# Mutating a minibinder against a bacterial sterol-binding protein

The target is a bacterial sterol-binding protein: MLGAFEPGGEKAQKGNGGDGLTVKTVFDRLPEAFQADRAAGVDVVFQFHISGPDGGSWYATVKEGSCSVTRGTHESPTSTIKMADADFVKLIKGELNAMKAFTTGKLMVEGDLMKSQLVEKLFKF

The starting binder is: SLREVIRQIRDLARFIRRAVRFAIREFLEAVANGEEEGENGTPEEEFIRAIRRLPRPFIRQVRYVLRQNGLGYLLQ

Folding the sequences together gives this model.
């Protein structure tokens, strides 16, 4: 019997952190979380730099009521948001309060701080 | 334009006040719950670190909020 070969040890799911969310899956789903009806007149680029072994860099372009997400670094983002991979997933899951993350240094923002607050308005998970 | 810059400064000041009030609430709740030295130090140490992350040009606003909450001694 192959049970001894893999006795329930295969939980090899990419980036599992409780309910299956990973940094990559968040960015893969970000356009689906976008709320176009709250984006009137919004023209921004949010750069994300997520540190840690499951991290990476993505930027979200919000313009003309639509959102696209690209892996990499934008030349001139409106705001740059930096977090560790685990903290980012907790933030998305609602397990970490955004203001608490900001005041404790787990969420760092460069560039336009006020426009970075639009992320919470524009995206619903 | 100058009007837009003034609006941005006012909005930033309002955000800074909200962040300070949040940090004060977290500090007072930690004290009320009897929390002592944790993984990140004492509640007072954590609070001071949070305040020091705020932009320095808003020191007057920070002092105002601290004084309104009886915490002016923390940022002399």
């Amino acid at each position: 019997m192959l049970g001894a070969f893999e006795p329930g040890g295969e939980k090899a799911q990419k980036g599992n952190g409780g309910d299956g969310l990973t940094v990559k899956t968040v960015f893969d789903r970000l356009p689906e979380a976008f709320q176009a009806d709250r984006a009137a007149g919004v023209d921004v680029v949010f750069q994300f730099h997520i540190s840690g072994p499951d991290g990476g860099s993505w930027y979200a372009t919000v313009k003309e009521g639509s959102c696209s997400v690209t892996r990499g670094t934008h030349e001139s983002p409106t705001s740059t948001i930096k977090m560790a991979d685990a903290d980012f997933v907790k933030l998305i899951k609602g397990e970490l309060n955004a203001m608490k993350a900001f005041t404790t240094g787990k969420l760092m923002v460069e560039g336009d701080l006020m426009k970075s607050q639009l992320v919470e308005k524009l995206f619903k998970f | 334009s100058l009007r837009e810059v003034i609006r941005q400064i006012r909005d930033l000041a309002r955000f800074i006040r909200r962040a300070v009030r949040f940090a004060i609430r977290e500090f007072l709740e930690a004290v009320a719950n009897g929390e002592e030295e944790g993984e990140n130090g004492t509640p007072e140490e954590e609070f001071i670190r949070a305040i020091r992350r705020l932009p320095r040009p808003f020191i007057r606003q920070v002092r105002y909020v601290l004084r309104q909450n009886g915490l002016g001694y923390l940022l002399q």

All structures and binding outcomes here are computed, not measured.

## F47L/Q68R

How is affinity affected by F47L/Q68R, in helix 2 of a binder that starts without a reliable placement or assignable contacts?

Predicted affinity increases, and this variant becomes the parent sequence. Binder Arg68 rests against target Gly111, while binder Leu47 makes no lasting target contact. Neither mutation can be credited alone.

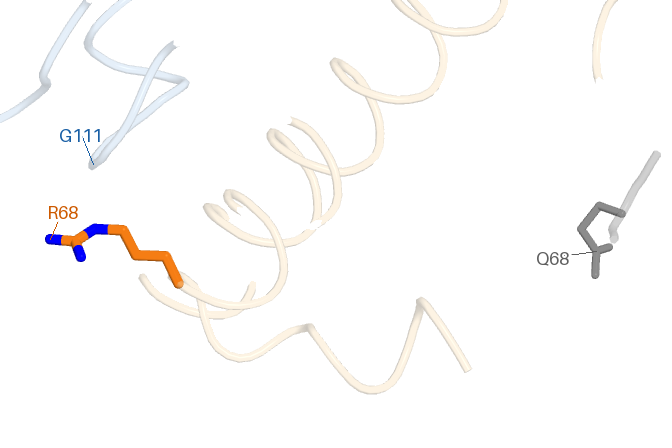
Q68R near target Gly111, with the old binder overlaid on the new pose, the old side chain gray, the new one orange and the target blue. The close-ups each come from a single predicted structure, whose polar contacts are dashed; a bond that most other predictions lack is treated as absent in the text.

## E26S

Binder Glu26, in helix 1, forms a salt bridge with target Lys100. Does E26S send binding up, send it down or leave it flat?

Sharply down, in the prediction, so the parent sequence stays. The binder loses its defined placement, probably because short, neutral serine cannot replace the charge pairing.

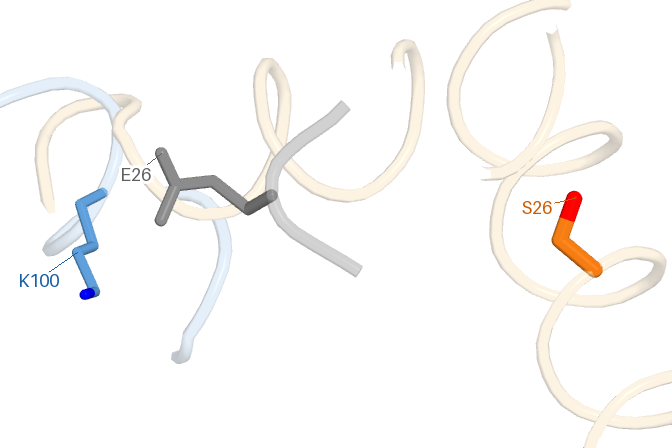
E26S near target Lys100, overlaid on the earlier pose.

## R18I

Binder Arg18, in helix 1, lies against target Met99. Is R18I a good idea or a bad one?

A bad one: predicted binding drops steeply, and the mutation is discarded. No dependable complex emerges. Arginine's long, flexible chain may reach the methionine where a shorter, branched isoleucine cannot.

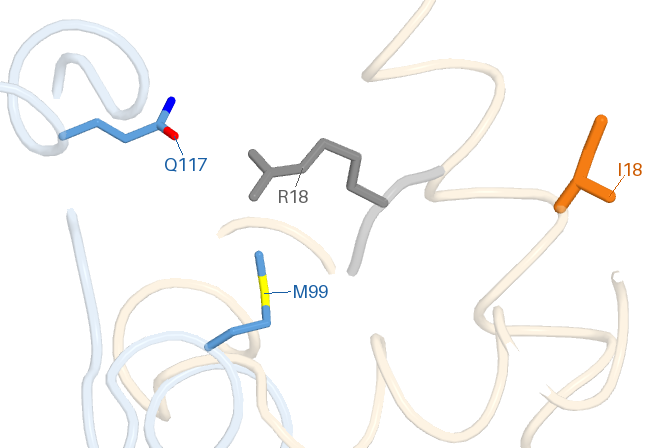
R18I near target Met99 and Gln117, overlaid on the earlier pose.

## F15L/F22I

In helix 1, binder Phe15 nestles among target Met99, Phe102, Leu113, Met114 and Gln117, and binder Phe22 meets target Met99 and Lys100. Would F15L/F22I leave this binder worse at holding the target, or better?

Much worse, as modelled, and neither mutation is kept. The binder's position becomes uncertain. Both replacements remain hydrophobic, which suggests that ring size or shape matters at one or both sites.

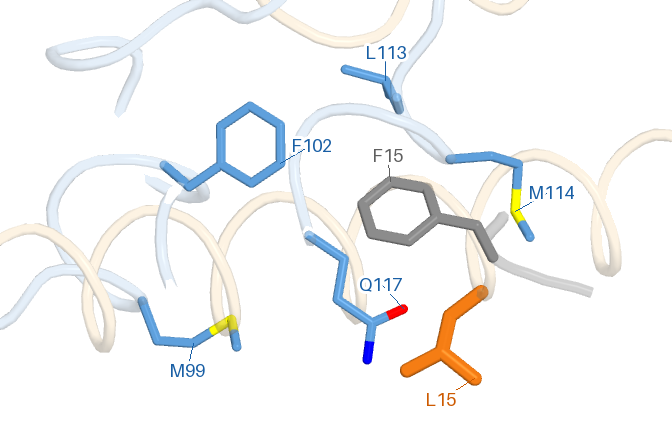
F15L with target Met99, Phe102, Leu113, Met114 and Gln117.

## F22P

What happens to affinity when F22P removes the binder ring that touches target Met99 and Lys100?

Computed affinity decreases greatly, and the parent sequence stands. The variant has no convincing fit. Proline lacks both the aromatic ring and a backbone amide hydrogen, so it may disrupt helix 1 as well as the contact.

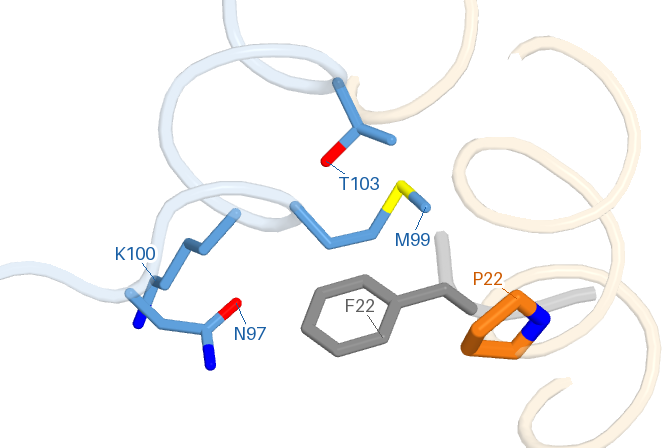
F22P near target Asn97, Met99, Lys100 and Thr103, overlaid on the earlier pose.

## F22I/Q61H

F22I/Q61H replaces that same ring along with binder Gln61 in helix 2, which touches target Phe102 and Met108 and hydrogen-bonds to the backbone of target Leu107. Is binding up, down or flat?

Far down, by prediction, and the pair is dropped. The binder no longer docks reliably. Lost aromatic contact, a broken hydrogen bond or both could be responsible.

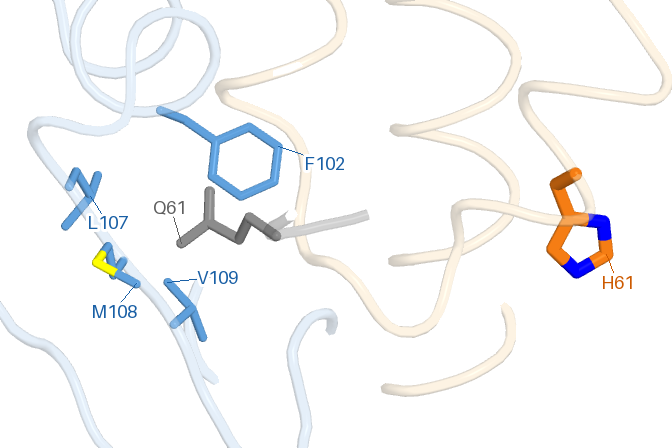
Q61H near target Phe102, Leu107, Met108 and Val109, overlaid on the earlier pose.

## R68D

Binder Arg68 leans on target Gly111. Is reversing its charge with R68D a good idea or a bad one?

A bad one: predicted binding drops, and arginine stays. The new contacts cannot be assigned with confidence. Aspartate may be too short to reach this loop, and the neighboring target Asp112 may repel it.

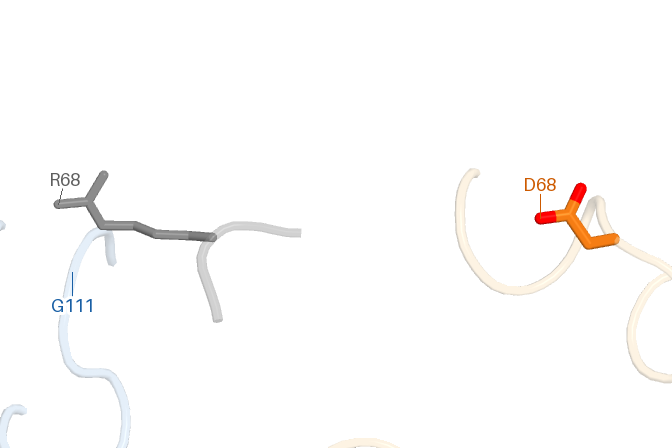
R68D near target Gly111, overlaid on the earlier pose.

## E26W

Would the binder do better or worse with E26W, which puts tryptophan in place of the glutamate paired with target Lys100?

Much worse, in the prediction, so glutamate remains. No clear binding arrangement survives. With both a small and a bulky neutral replacement faring poorly, the negative charge is probably what matters.

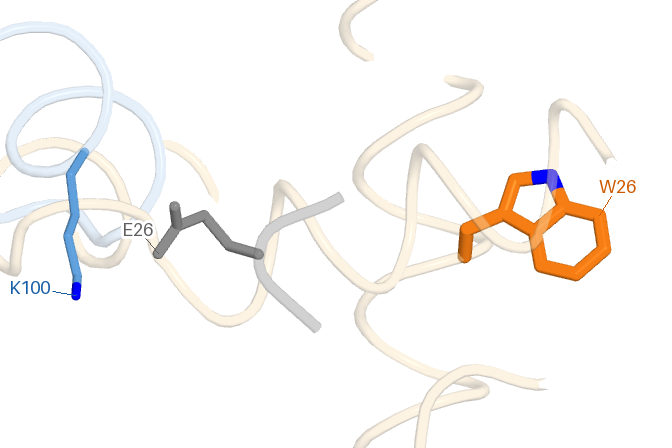
E26W near target Lys100, overlaid on the earlier pose.

## F58Q

Binder Phe58, in helix 2, sits against target Phe102 and Thr103. What does F58Q do to affinity?

Predicted affinity decreases sharply, and the mutation is set aside. The binder's placement becomes unreliable. Polar glutamine is probably a poor substitute for a ring beside the target's phenylalanine.

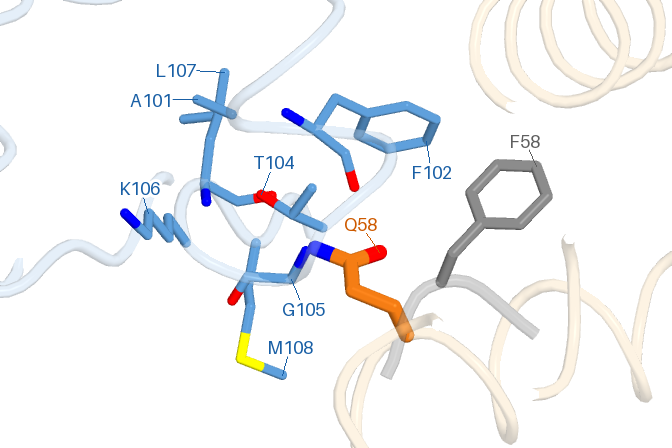
F58Q near target Phe102 and its neighbors, overlaid on the earlier pose.

## L12A/R68T

Binder Leu12, in helix 1, only grazes target Leu113 and Met114, while binder Arg68 contacts target Gly111. With L12A/R68T, is binding up, down or flat?

Down, as computed, leaving the parent sequence unchanged. The complex is poorly defined. Shorter side chains may lose their reach at either site, but this step cannot separate the two.

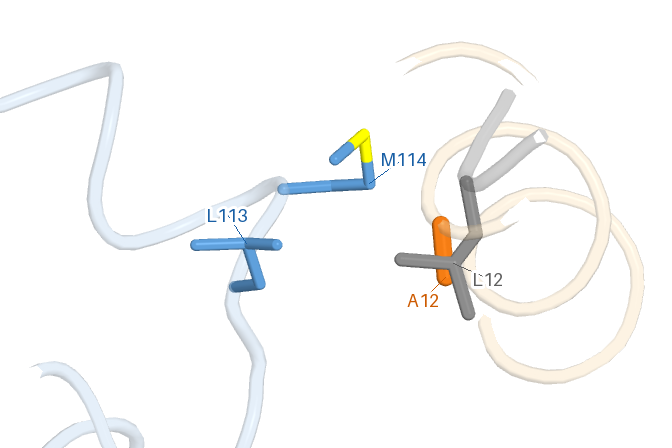
L12A near target Leu113 and Met114, overlaid on the earlier pose.

## I16Y

Binder Ile16, in helix 1, has no consistent contact with the target. Is I16Y a good idea or a bad one?

A good one: predicted affinity rises greatly, and this becomes the parent sequence. Binder Tyr16 reaches target Phe102 and Leu113, plausibly filling space that isoleucine leaves empty.

The binder also shifts. Its Arg53 now hydrogen-bonds to the backbone of target Phe102 and Thr103 and touches target Thr104. Binder Asp11 leaves target Met114, and binder Phe58 leaves target Phe102. The gain may partly reflect this rearrangement.

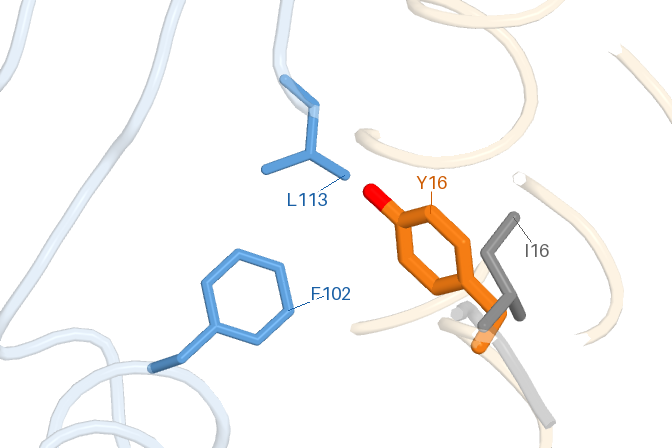
I16Y with target Phe102 and Leu113.

## R63E

Binder Arg63, in helix 2, has no regular partner on the target. Hypothetically, would the binder be worse off or better off with R63E?

Much worse off, as modelled, so arginine is retained. The glutamate finds no partner either, although binder Glu46 gains a salt bridge with target Lys100. The contacts do not explain the loss.

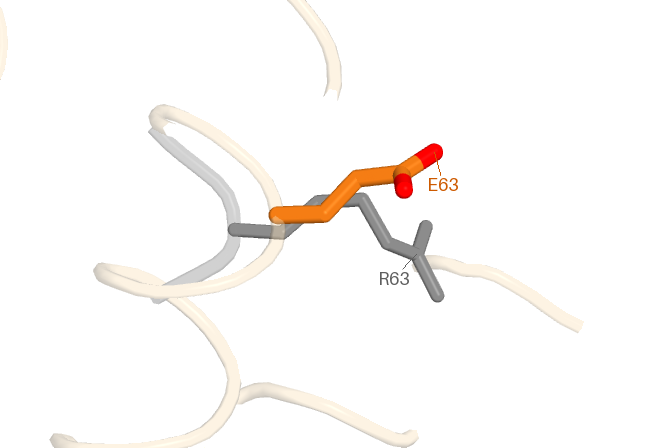
R63E, with no target residue close enough to draw.

## Q61M

Binder Gln61 now hydrogen-bonds to the backbone of target Gly111 and Leu113, and also rests against the latter. How does Q61M affect affinity?

Predicted affinity decreases greatly, and glutamine stays. Methionine makes no sustained target contact, probably because it lacks the amide that holds this loop.

Elsewhere, binder Arg53 trades target Thr103 and Thr104 for the backbone of target Leu107, and binder Glu46 meets target Thr104. Binder Ala19 loses target Phe102, and binder Glu39 approaches the similarly charged target Asp87.

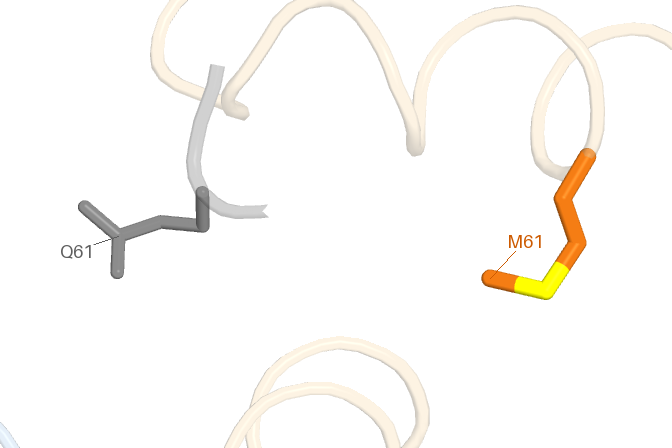
Q61M, with the old binder overlaid on the new pose and no target residue near enough to draw.

## Y16F

Y16F removes only the hydroxyl from the binder ring lying against target Phe102 and Leu113. Is binding up, down or flat?

Far down, in the prediction, so tyrosine is kept. The variant finds no trustworthy placement. The hydroxyl appears important, though no hydrogen bond to the target is identified that would explain why.

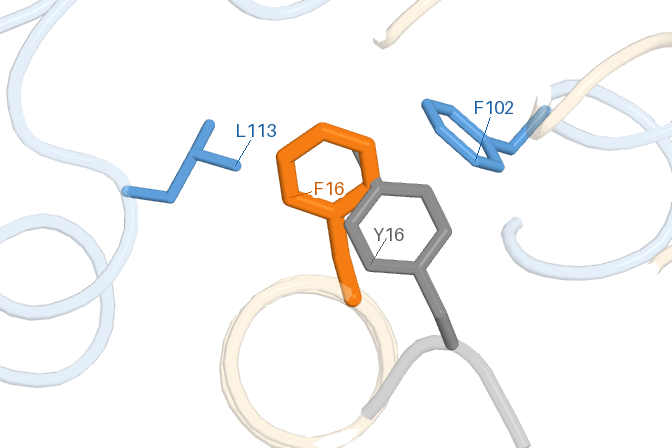
Y16F with target Phe102 and Leu113.

## L12F

Binder Leu12 now presses against target Met114. Is enlarging it with L12F a good idea or a bad one?

A bad one: predicted binding drops, and leucine remains. Phenylalanine touches the same methionine and gains no new partner, so its rigid bulk may simply fit less well.

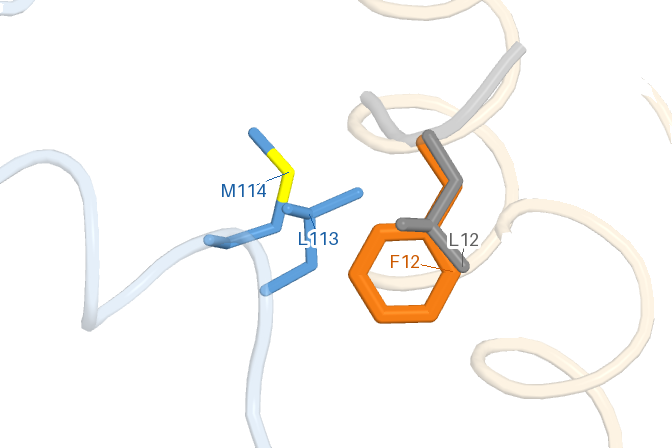
L12F with target Leu113 and Met114.

## R53K

Binder Arg53, in helix 2, hydrogen-bonds to the backbone of target Phe102 and Thr103 and lies along target Thr104 and Gly105. Would R53K be better or worse?

Much worse for predicted binding, and the parent sequence holds. The docking becomes uncertain. Since lysine preserves the charge, the likely loss is arginine's reach and its broad, hydrogen-bonding guanidinium group.

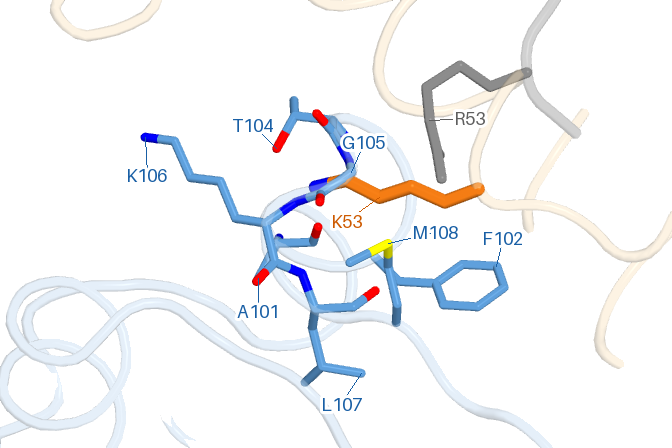
R53K near target Phe102, Thr104 and Gly105, overlaid on the earlier pose.

## Y64N

Binder Tyr64, in helix 2, covers target Gly111 and Asp112. What is the effect of Y64N on affinity?

Computed affinity decreases, and the mutation is not kept. Asparagine hydrogen-bonds to the backbone of target Gly111, while binder Ala19 loses target Phe102. The new bond apparently does not make up for the ring's broad contact.

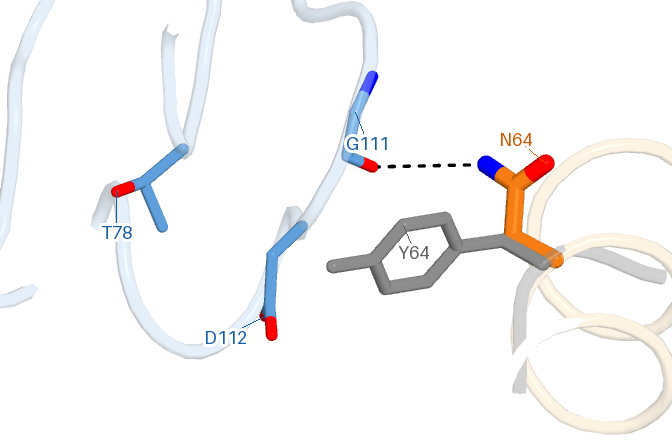
Y64N with target Thr78, Gly111 and Asp112.

## P57S

Binder Pro57, in helix 2, makes no persistent target contact. With P57S, is binding up, down or flat?

Up, by prediction, and the mutation joins the parent sequence. Serine just brushes target Phe102. Binder Ala19 moves from target Phe102 to Met99, and binder Gln61 loses its hydrogen bond to target Leu113. Binder Glu39 gains a salt bridge with target Lys90, though it also nears the negative target Asp87. Removing proline may let the helix settle differently, making the benefit largely indirect.

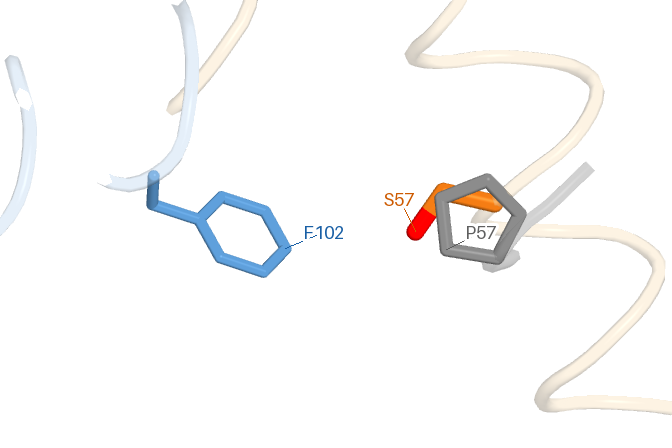
P57S with target Phe102.

## F47L/Q68R/I16Y/P57S

The best design carries these four mutations. It has a confidently modelled interface and is predicted to bind far better than the start.

Its sequence is: SLREVIRQIRDLARFYRRAVRFAIREFLEAVANGEEEGENGTPEEELIRAIRRLPRSFIRQVRYVLRRNGLGYLLQ

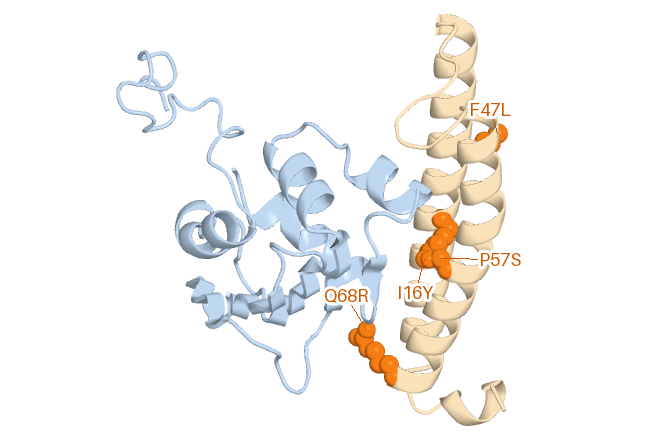
The final complex, with the target pale blue, the binder pale orange and side chains that differ from the start as orange spheres.

## What does this target want from a binder?

The predictions favor aromatic side chains on helix 1 against the hydrophobic surface formed by target Met99, Phe102, Leu113 and Met114. Binder Phe15, Tyr16 and Phe22 supply them, although Phe15 is changed only as part of a pair. Binder position 16 favors tyrosine over phenylalanine or isoleucine, and position 12 favors leucine over phenylalanine.

Around that surface, they favor a negative charge at binder position 26 for target Lys100, and binder Arg53 and Gln61 for hydrogen bonds to the target backbone. Binder Tyr64 and Arg68 suit the target's Gly111–Asp112 loop, where the arginine ends up in a salt bridge with the aspartate. Serine is preferred to proline at binder position 57.

The predictions disfavor shrinking the aromatic residues at the interface, putting proline at binder position 22, and reversing the charge of binder Arg63 or Arg68. Binder Arg18 and Phe58 also look worth keeping, though both are tested only before the binder shifts. Even conservative swaps call for care, since Y16F and R53K each cost a great deal of predicted affinity.